Side-chain changes in a minibinder for an FMN-binding regulator

The starting design was a 63-residue minibinder that laid its second helix against the β-strands of an FMN-binding negative transcriptional regulator from Alteromonadales. Nothing was measured experimentally; all structures and binding effects are computational predictions.

Target sequence: MEQFSFGVIVSNIEGLEASHLPFMLDRGHGNKGRLLCHFAKANPQWKDLAEREVLVVFSGPHSYISPSWYANYPAVPTWNYSAVHVKGMVKISSKQDTAQLVKNMSAKYEPDLLDKHDIMSPEVIDKLSGAIVGLSIEISEIQGKFKLGQHRKIDDQQGVFKALSESDHNDAQQLARYMAALGMGLGKV

Starting binder: MTLKEFLEFAQKSAEEDDDEGASFRIEVDFDGDDESATVVRMTKDSALRFLEAYMDGKLGERF

In silico complex, binder last:
């Protein structure tokens, strides 16, 4: 199942800045929920973010949609997609919390890696923790955007889903699989 | 819950609670003359549950 946890953090402190980073969600602390990420210390974006608002964008699948795939004409081309936007206030994480984030993120993607000390030793983890800075983003707003053709006529939806599923383009096939998994835009009632 | 069941549950919960939780918006198809969006408002807890499921690729499963 495709994950959309690799996002873009956008800030506008003294001009627009963006970084592409993996994120984790911490739902439980203080009922506010927060996103967690880390920057290389060399990345200048984090240096001015303490107590500032940022936008985080998570992109799902997307594809061109041809009007020739519809059953009802005339029509125009469009793009279908999903995305989630998160706004929140940044706090800089301690060295201890940053080290824990590195471990938690590693365990999420490769649960056994932390036990393979010949590959990734505790000493290497500690050294890495000195070269990065963890951030938390206390969430204030979440917006989801899902444009999957779900409000079009049933026969239009059937034509689109068939065309995306049969397409040679990876983007189209990825979007079709996502639509099928969600049960949206399929032309089935 | 499936995604459909979750969205209905989340909308009803937000209507009953009327708190300052995060909002959630599902945008509908645009045609050449009309832009509209269906907005599903959520309590903070529902929005976080949704965000977790989205990030982890779980919206197509029961969550």
């Amino acid at each position: 199942m495709e994950q959309f946890s690799f996002g873009v953090i956008v800030s506008n402190i003294e001009g627009l800045e963006a970084s592409h980073l993996p994120f984790m969600l911490d739902r439980g602390h203080g009922n506010k929920g927060r996103l967690l990420c880390h920057f290389a210390k060399a990345n200048p974006q984090w240096k001015d973010l303490a107590e500032r608002e940022v936008l985080v964008v998570f992109s799902g699948p997307h594809s061109y949609i041809s009007p020739s795939w519809y059953a009802n004409y005339p029509a125009v081309p469009t793009w279908n997609y999903s995305a989630v936007h998160v706004k929140g206030m940044v706090k800089i994480s301690s060295k201890q919390d940053t080290a824990q984030l590195v471990k938690n993120m590693s365990a999420k993607y490769e649960p056994d890696l932390l036990d393979k000390h010949d590959i990734m030793s505790p000493e290497v983890i500690d050294k890495l923790s000195g070269a990065i800075v963890g951030l938390s983003i206390e969430i204030s707003e979440i917006q989801g955007k899902f444009k999957l053709g779900q409000h079009r006529k049933i026969d239009d939806q059937q034509g689109v889903f068939k065309a995306l599923s049969e397409s040679d383009h990876n983007d189209a096939q990825q979007l079709a699989r996502y639509m099928a998994a969600l049960g949206m835009g399929l032309g089935k009632v | 819950m499936t995604l459909k069941e979750f969205l209905e549950f989340a909308q009803k919960s937000a209507e009953e609670d009327d708190d300052e939780g995060a909002s959630f918006r599902i945008e509908v198809d645009f045609d050449g003359d009309d832009e509209s969006a269906t907005v599903v408002r959520m309590t903070k807890d529902s929005a976080l549950r949704f965000l977790e499921a989205y990030m982890d690729g779980k919206l197509g499963e029961r969550f």

From that helix, binder Leu51, Tyr54 and Met55 covered a hydrophobic patch that included target Phe4, Leu25, Phe58 and Val84. Binder Asp45 and Glu52 formed salt bridges with target Arg27, and binder Asp56 paired with target Lys108. On the binder's first helix, Leu3 rested against target Leu182.

The first change, p.Leu48Asp in the second helix, made a poorer predicted binder. Leucine had lain against target Gly33, whereas aspartate only grazed that area. A short, charged side chain probably covered the glycine poorly, and new backbone hydrogen bonds elsewhere did not compensate.

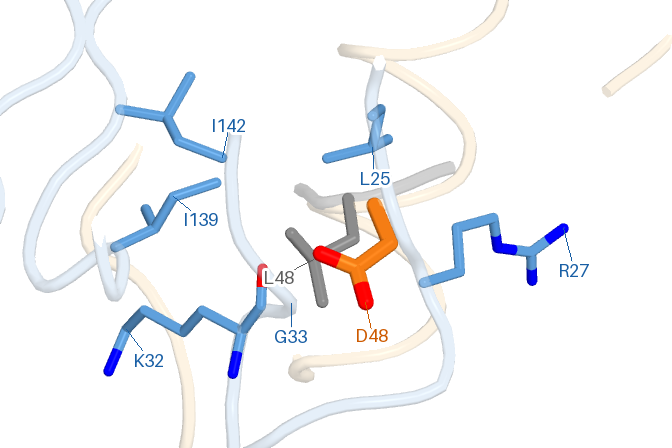
Close-up of p.Leu48Asp, with the old side chain gray, the new one orange, and target residues including Leu25, Arg27 and Gly33 blue. Dashes in these pictures mark polar contacts in a single prediction; a bond that most other predictions lack is treated as absent in the text.

With p.Tyr54Asn, computed binding went down. The tyrosine ring had touched target Phe4, Phe58, Ala83, Val84 and Phe146, while its hydroxyl hydrogen-bonded to Ser82 and the Gly60 backbone. Asparagine kept only Val84, apparently too short to fill the pocket or reach its polar partners.

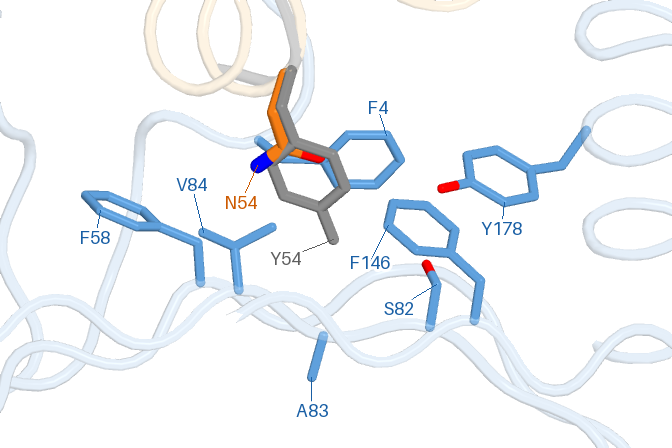
The p.Tyr54Asn change among target Phe4, Phe58, Ser82, Val84 and Phe146.

The pair p.Leu3Ile/p.Phe24Thr left predicted affinity about the same. Isoleucine retained target Leu182 and added Met184. At position 24, on the binder's first strand, threonine merely brushed target Ile142, as phenylalanine had, so there seemed little to lose. The starting design was kept.

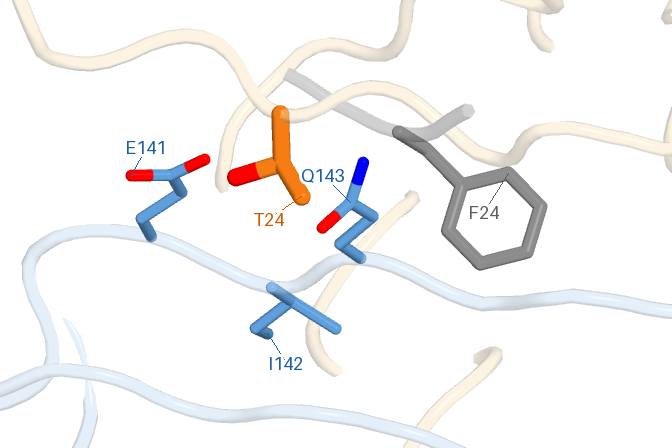
The p.Phe24Thr change beside target Glu141, Ile142 and Gln143, with the old binder overlaid on the new pose.

The design with p.Ala22Ile/p.Met55Trp was strongly disfavored by the calculation. Loop residue Ala22 had made no lasting contact, but Met55 had nestled among target Phe23, Leu25, Leu35 and Phe58. A rigid indole may not fit where flexible methionine did, although the binder could not be placed reliably and neither change was tested alone.

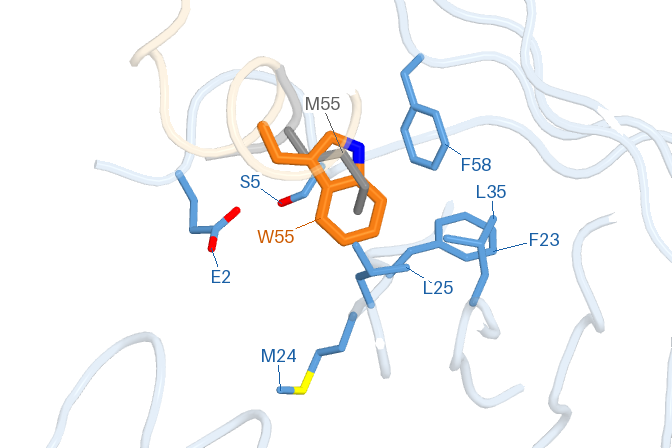
The p.Met55Trp change with target Phe23, Leu25, Leu35 and Phe58.

Predicted affinity fell sharply with p.Asp29Tyr/p.Leu51Glu, and the binding arrangement was again uncertain. On the strand, Asp29 had only skimmed target Lys147, while Leu51 had sat against target Leu25, Phe58, Val86 and Ile142. Burying a carboxylate there was the likelier problem, though the tyrosine could have contributed.

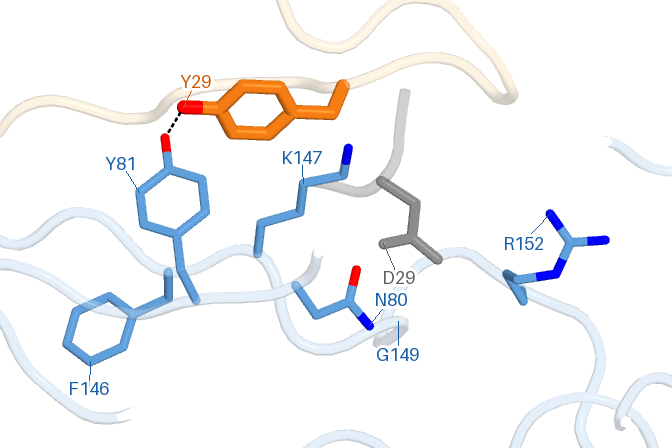
The p.Asp29Tyr change near target Phe146, Lys147 and Arg152.

Next, p.Arg25Tyr/p.Tyr54Leu weakened the modelled interaction. Strand position 25, previously in marginal contact, gained a backbone hydrogen bond with target Ile142. Leu54 still touched target Phe4 and Val84, and bonded to the Phe4 backbone in place of binder Met55, but lost tyrosine's other partners. Together with the asparagine result, this suggested that the pocket suited a long aromatic side chain with a polar tip.

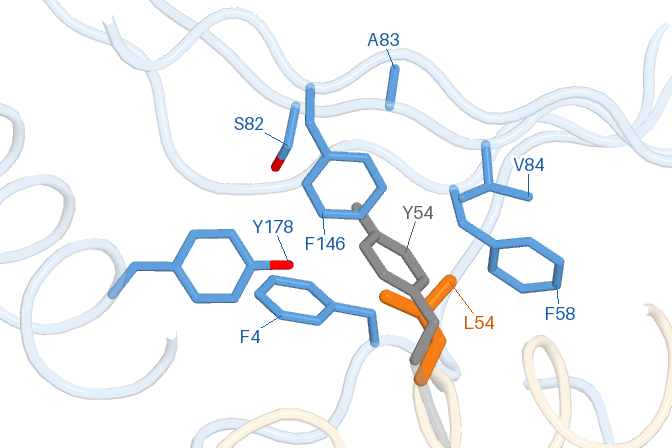
The p.Tyr54Leu change among target Phe4, Phe58, Ser82 and Val84.

The single change p.Phe24Tyr gave a better predicted binder. Where phenylalanine had hardly reached target Ile142, tyrosine lay along Ser140, Glu141 and Ile142 and hydrogen-bonded to the Ser140 backbone. Binder Arg25 and Glu27 also gained backbone hydrogen bonds with target Gly144 and Phe146. The added hydroxyl plausibly anchored the binder's strand alongside the target's. This became the best design so far.

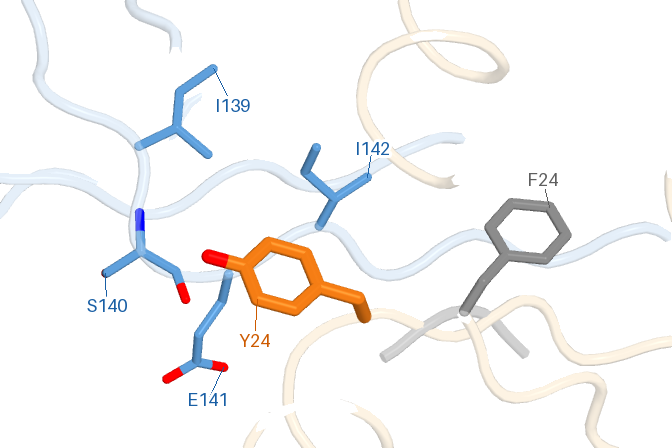
The p.Phe24Tyr change beside target Ser140, Glu141 and Ile142, with the old binder overlaid on the new pose.

On that background, p.Asp34Glu made no appreciable difference to computed binding and was not kept. Aspartate in this loop had lacked a regular partner, whereas the longer glutamate reached target Lys145. Salt bridges exposed to water often contribute little, which may have applied here.

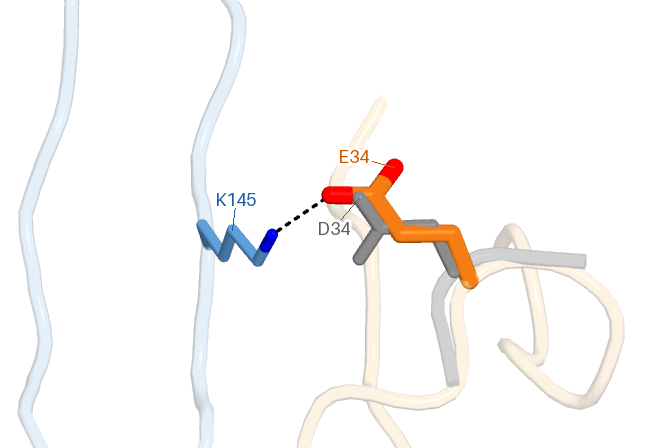
The p.Asp34Glu change with target Lys145.

The calculation disfavored p.Lys58Val, in the loop after the second helix. Both side chains scarcely met target Met1. Elsewhere, binder Arg49 came near the like-charged target Arg27, and binder Asp31 lost a salt bridge to target Arg152, but the contacts at position 58 itself did not explain the result.

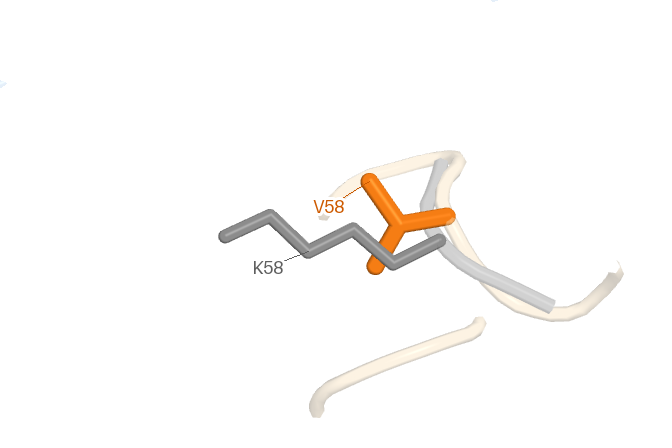
The p.Lys58Val change, with no target residue near enough to draw.

Computed binding dropped steeply with p.Glu27Asp/p.Gly57Ala. Asp27 preserved the strand's backbone bonds and formed a salt bridge with target Lys145, against which glutamate had rested. Ala57 met target Glu2 and Phe4, where glycine had made little contact. Binder Tyr24, however, lost its packing against target Ser140 and Glu141. The loop may have needed glycine's flexibility, but the contacts did not account for so large a fall.

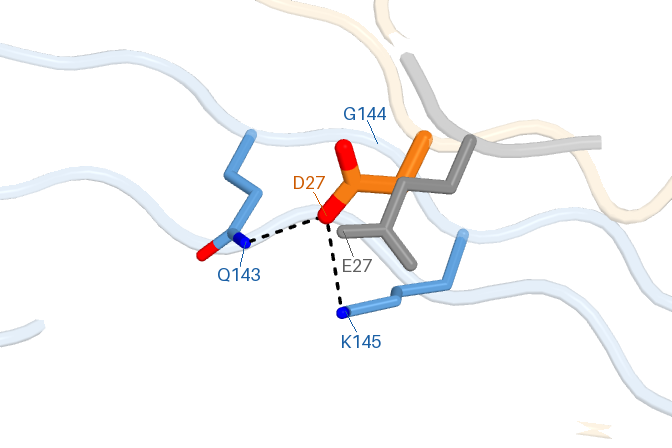
The p.Glu27Asp change alongside target Gln143, Gly144 and Lys145.

With p.Asp34Ala, the modelled interaction was essentially unchanged, and the change was dropped. Neither residue engaged the target consistently, supporting the view that this loop position mattered little.

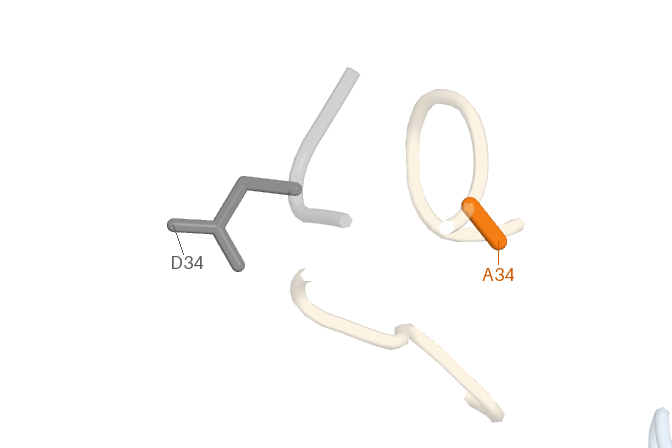
The p.Asp34Ala change, with the old binder overlaid on the new pose and no target residue close enough to show.

Predicted affinity rose with p.Leu3Phe/p.Ile26Val. Phenylalanine kept leucine's contacts with target Leu182 and Met184 and extended to Phe146, while valine, like isoleucine, lay against target Gly144 and Phe146. Binder Lys4 gained a hydrogen bond to the target Gly183 backbone, and binder Phe50 reached target Val84 and Ile142. A larger ring and a smaller strand residue may have fitted together around Phe146, though their contributions were not separated. The bridge from binder Asp31 disappeared here too, so it seemed dispensable. Both changes joined Tyr24 in the best design so far.

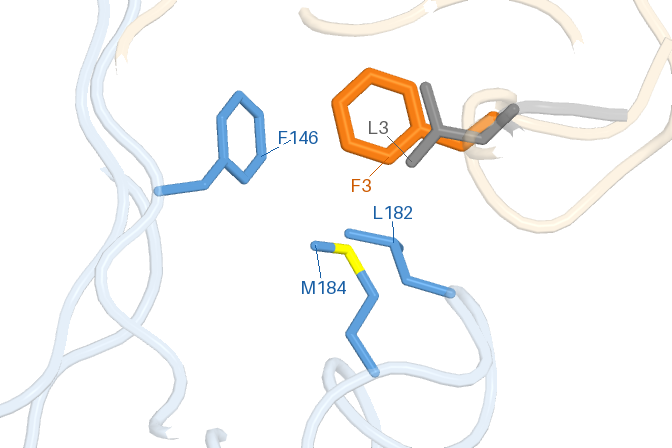
The p.Leu3Phe change with target Phe146, Leu182 and Met184.

Adding p.Arg25Phe/p.Lys44Arg produced a poorer predicted binder. Arg25 had hydrogen-bonded to target Gln143 and paired through its backbone with Ile142 and Gly144; phenylalanine only grazed Gly144. In the second helix, Arg44 still touched target Lys32 but lacked lysine's hydrogen bonds to the Asn31 and Ile139 backbones. Binder Ser23 and Tyr24 lost bonds as well, suggesting that one or both changes loosened the strand pairing.

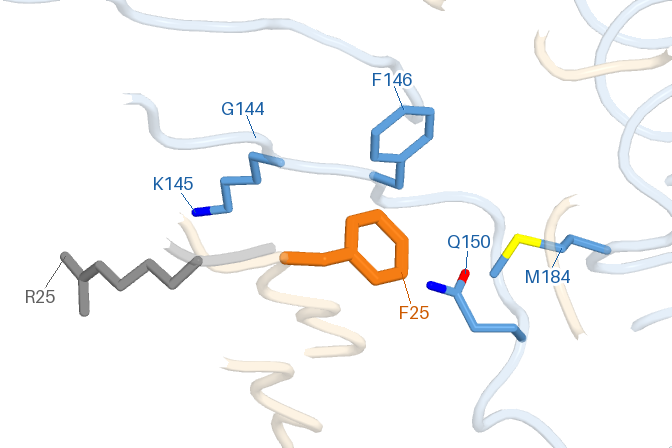
The p.Arg25Phe change near target Gly144, Lys145 and Phe146, with the old binder overlaid on the new pose.

For p.Tyr24Leu/p.Asp56Ala, the modelled interaction got weaker. Leucine lacked the hydroxyl that had reached target Ser140 and made only glancing contact with Ile142, while alanine removed the salt bridge to target Lys108. Neighboring strand contacts also slipped. Either loss could have mattered.

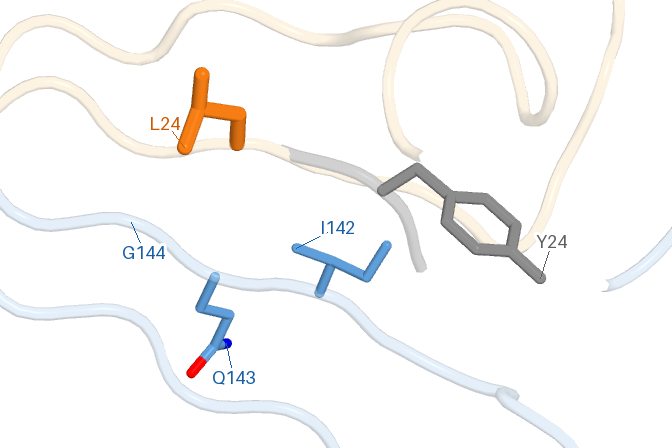
The p.Tyr24Leu change near target Ile142, Gln143 and Gly144, with the old binder overlaid on the new pose.

The combination p.Lys4Met/p.Val28Ile was neither favored nor disfavored by the calculation, and was not kept. Methionine stayed against target Met184 but gave up lysine's bond to Gly183, and strand position 28 shifted from target Gln150 to Met184. Small gains and losses may have cancelled.

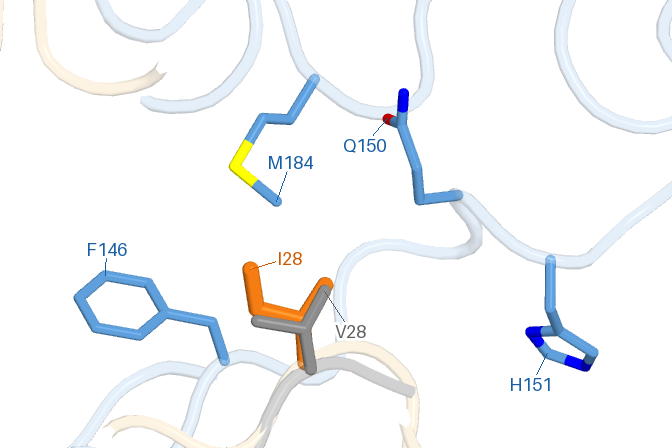
The p.Val28Ile change among target Phe146, Gln150, His151 and Met184.

The best design overall carried p.Leu3Phe/p.Phe24Tyr/p.Ile26Val and was a far better predicted binder than the start, with a confidently modelled interface.

Final binder: MTFKEFLEFAQKSAEEDDDEGASYRVEVDFDGDDESATVVRMTKDSALRFLEAYMDGKLGERF

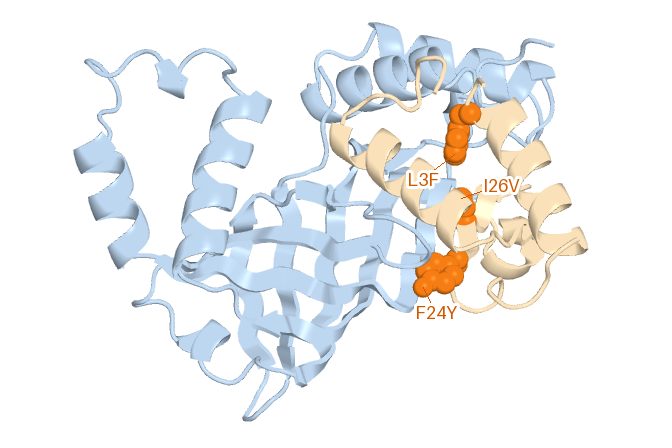
The final complex, with the target pale blue, the binder pale orange, and side chains that differ from the start as orange spheres.

For this target, the predictions favored a helix that filled the hydrophobic patch and a strand that paired with target Ile142 through Phe146. On the binder's helix, that meant nonpolar Leu48, Phe50 and Leu51, flexible Met55, and both the ring and hydroxyl of Tyr54, bordered by Lys44 and acidic Glu52 and Asp56. On its strand, they favored a hydrogen-bonding tyrosine at 24, with Arg25 retained, and compact Val26 together with aromatic Phe3 from the first helix. They argued against acidic residues at 48 or smaller ones at 54 and, less certainly because the changes came in pairs, against charge at 51, extra bulk at 55, aromatics at 25, and shortening Glu27 while replacing Gly57. Binder Lys58 was preferable to valine, while an added salt bridge from loop position 34 brought no predicted benefit.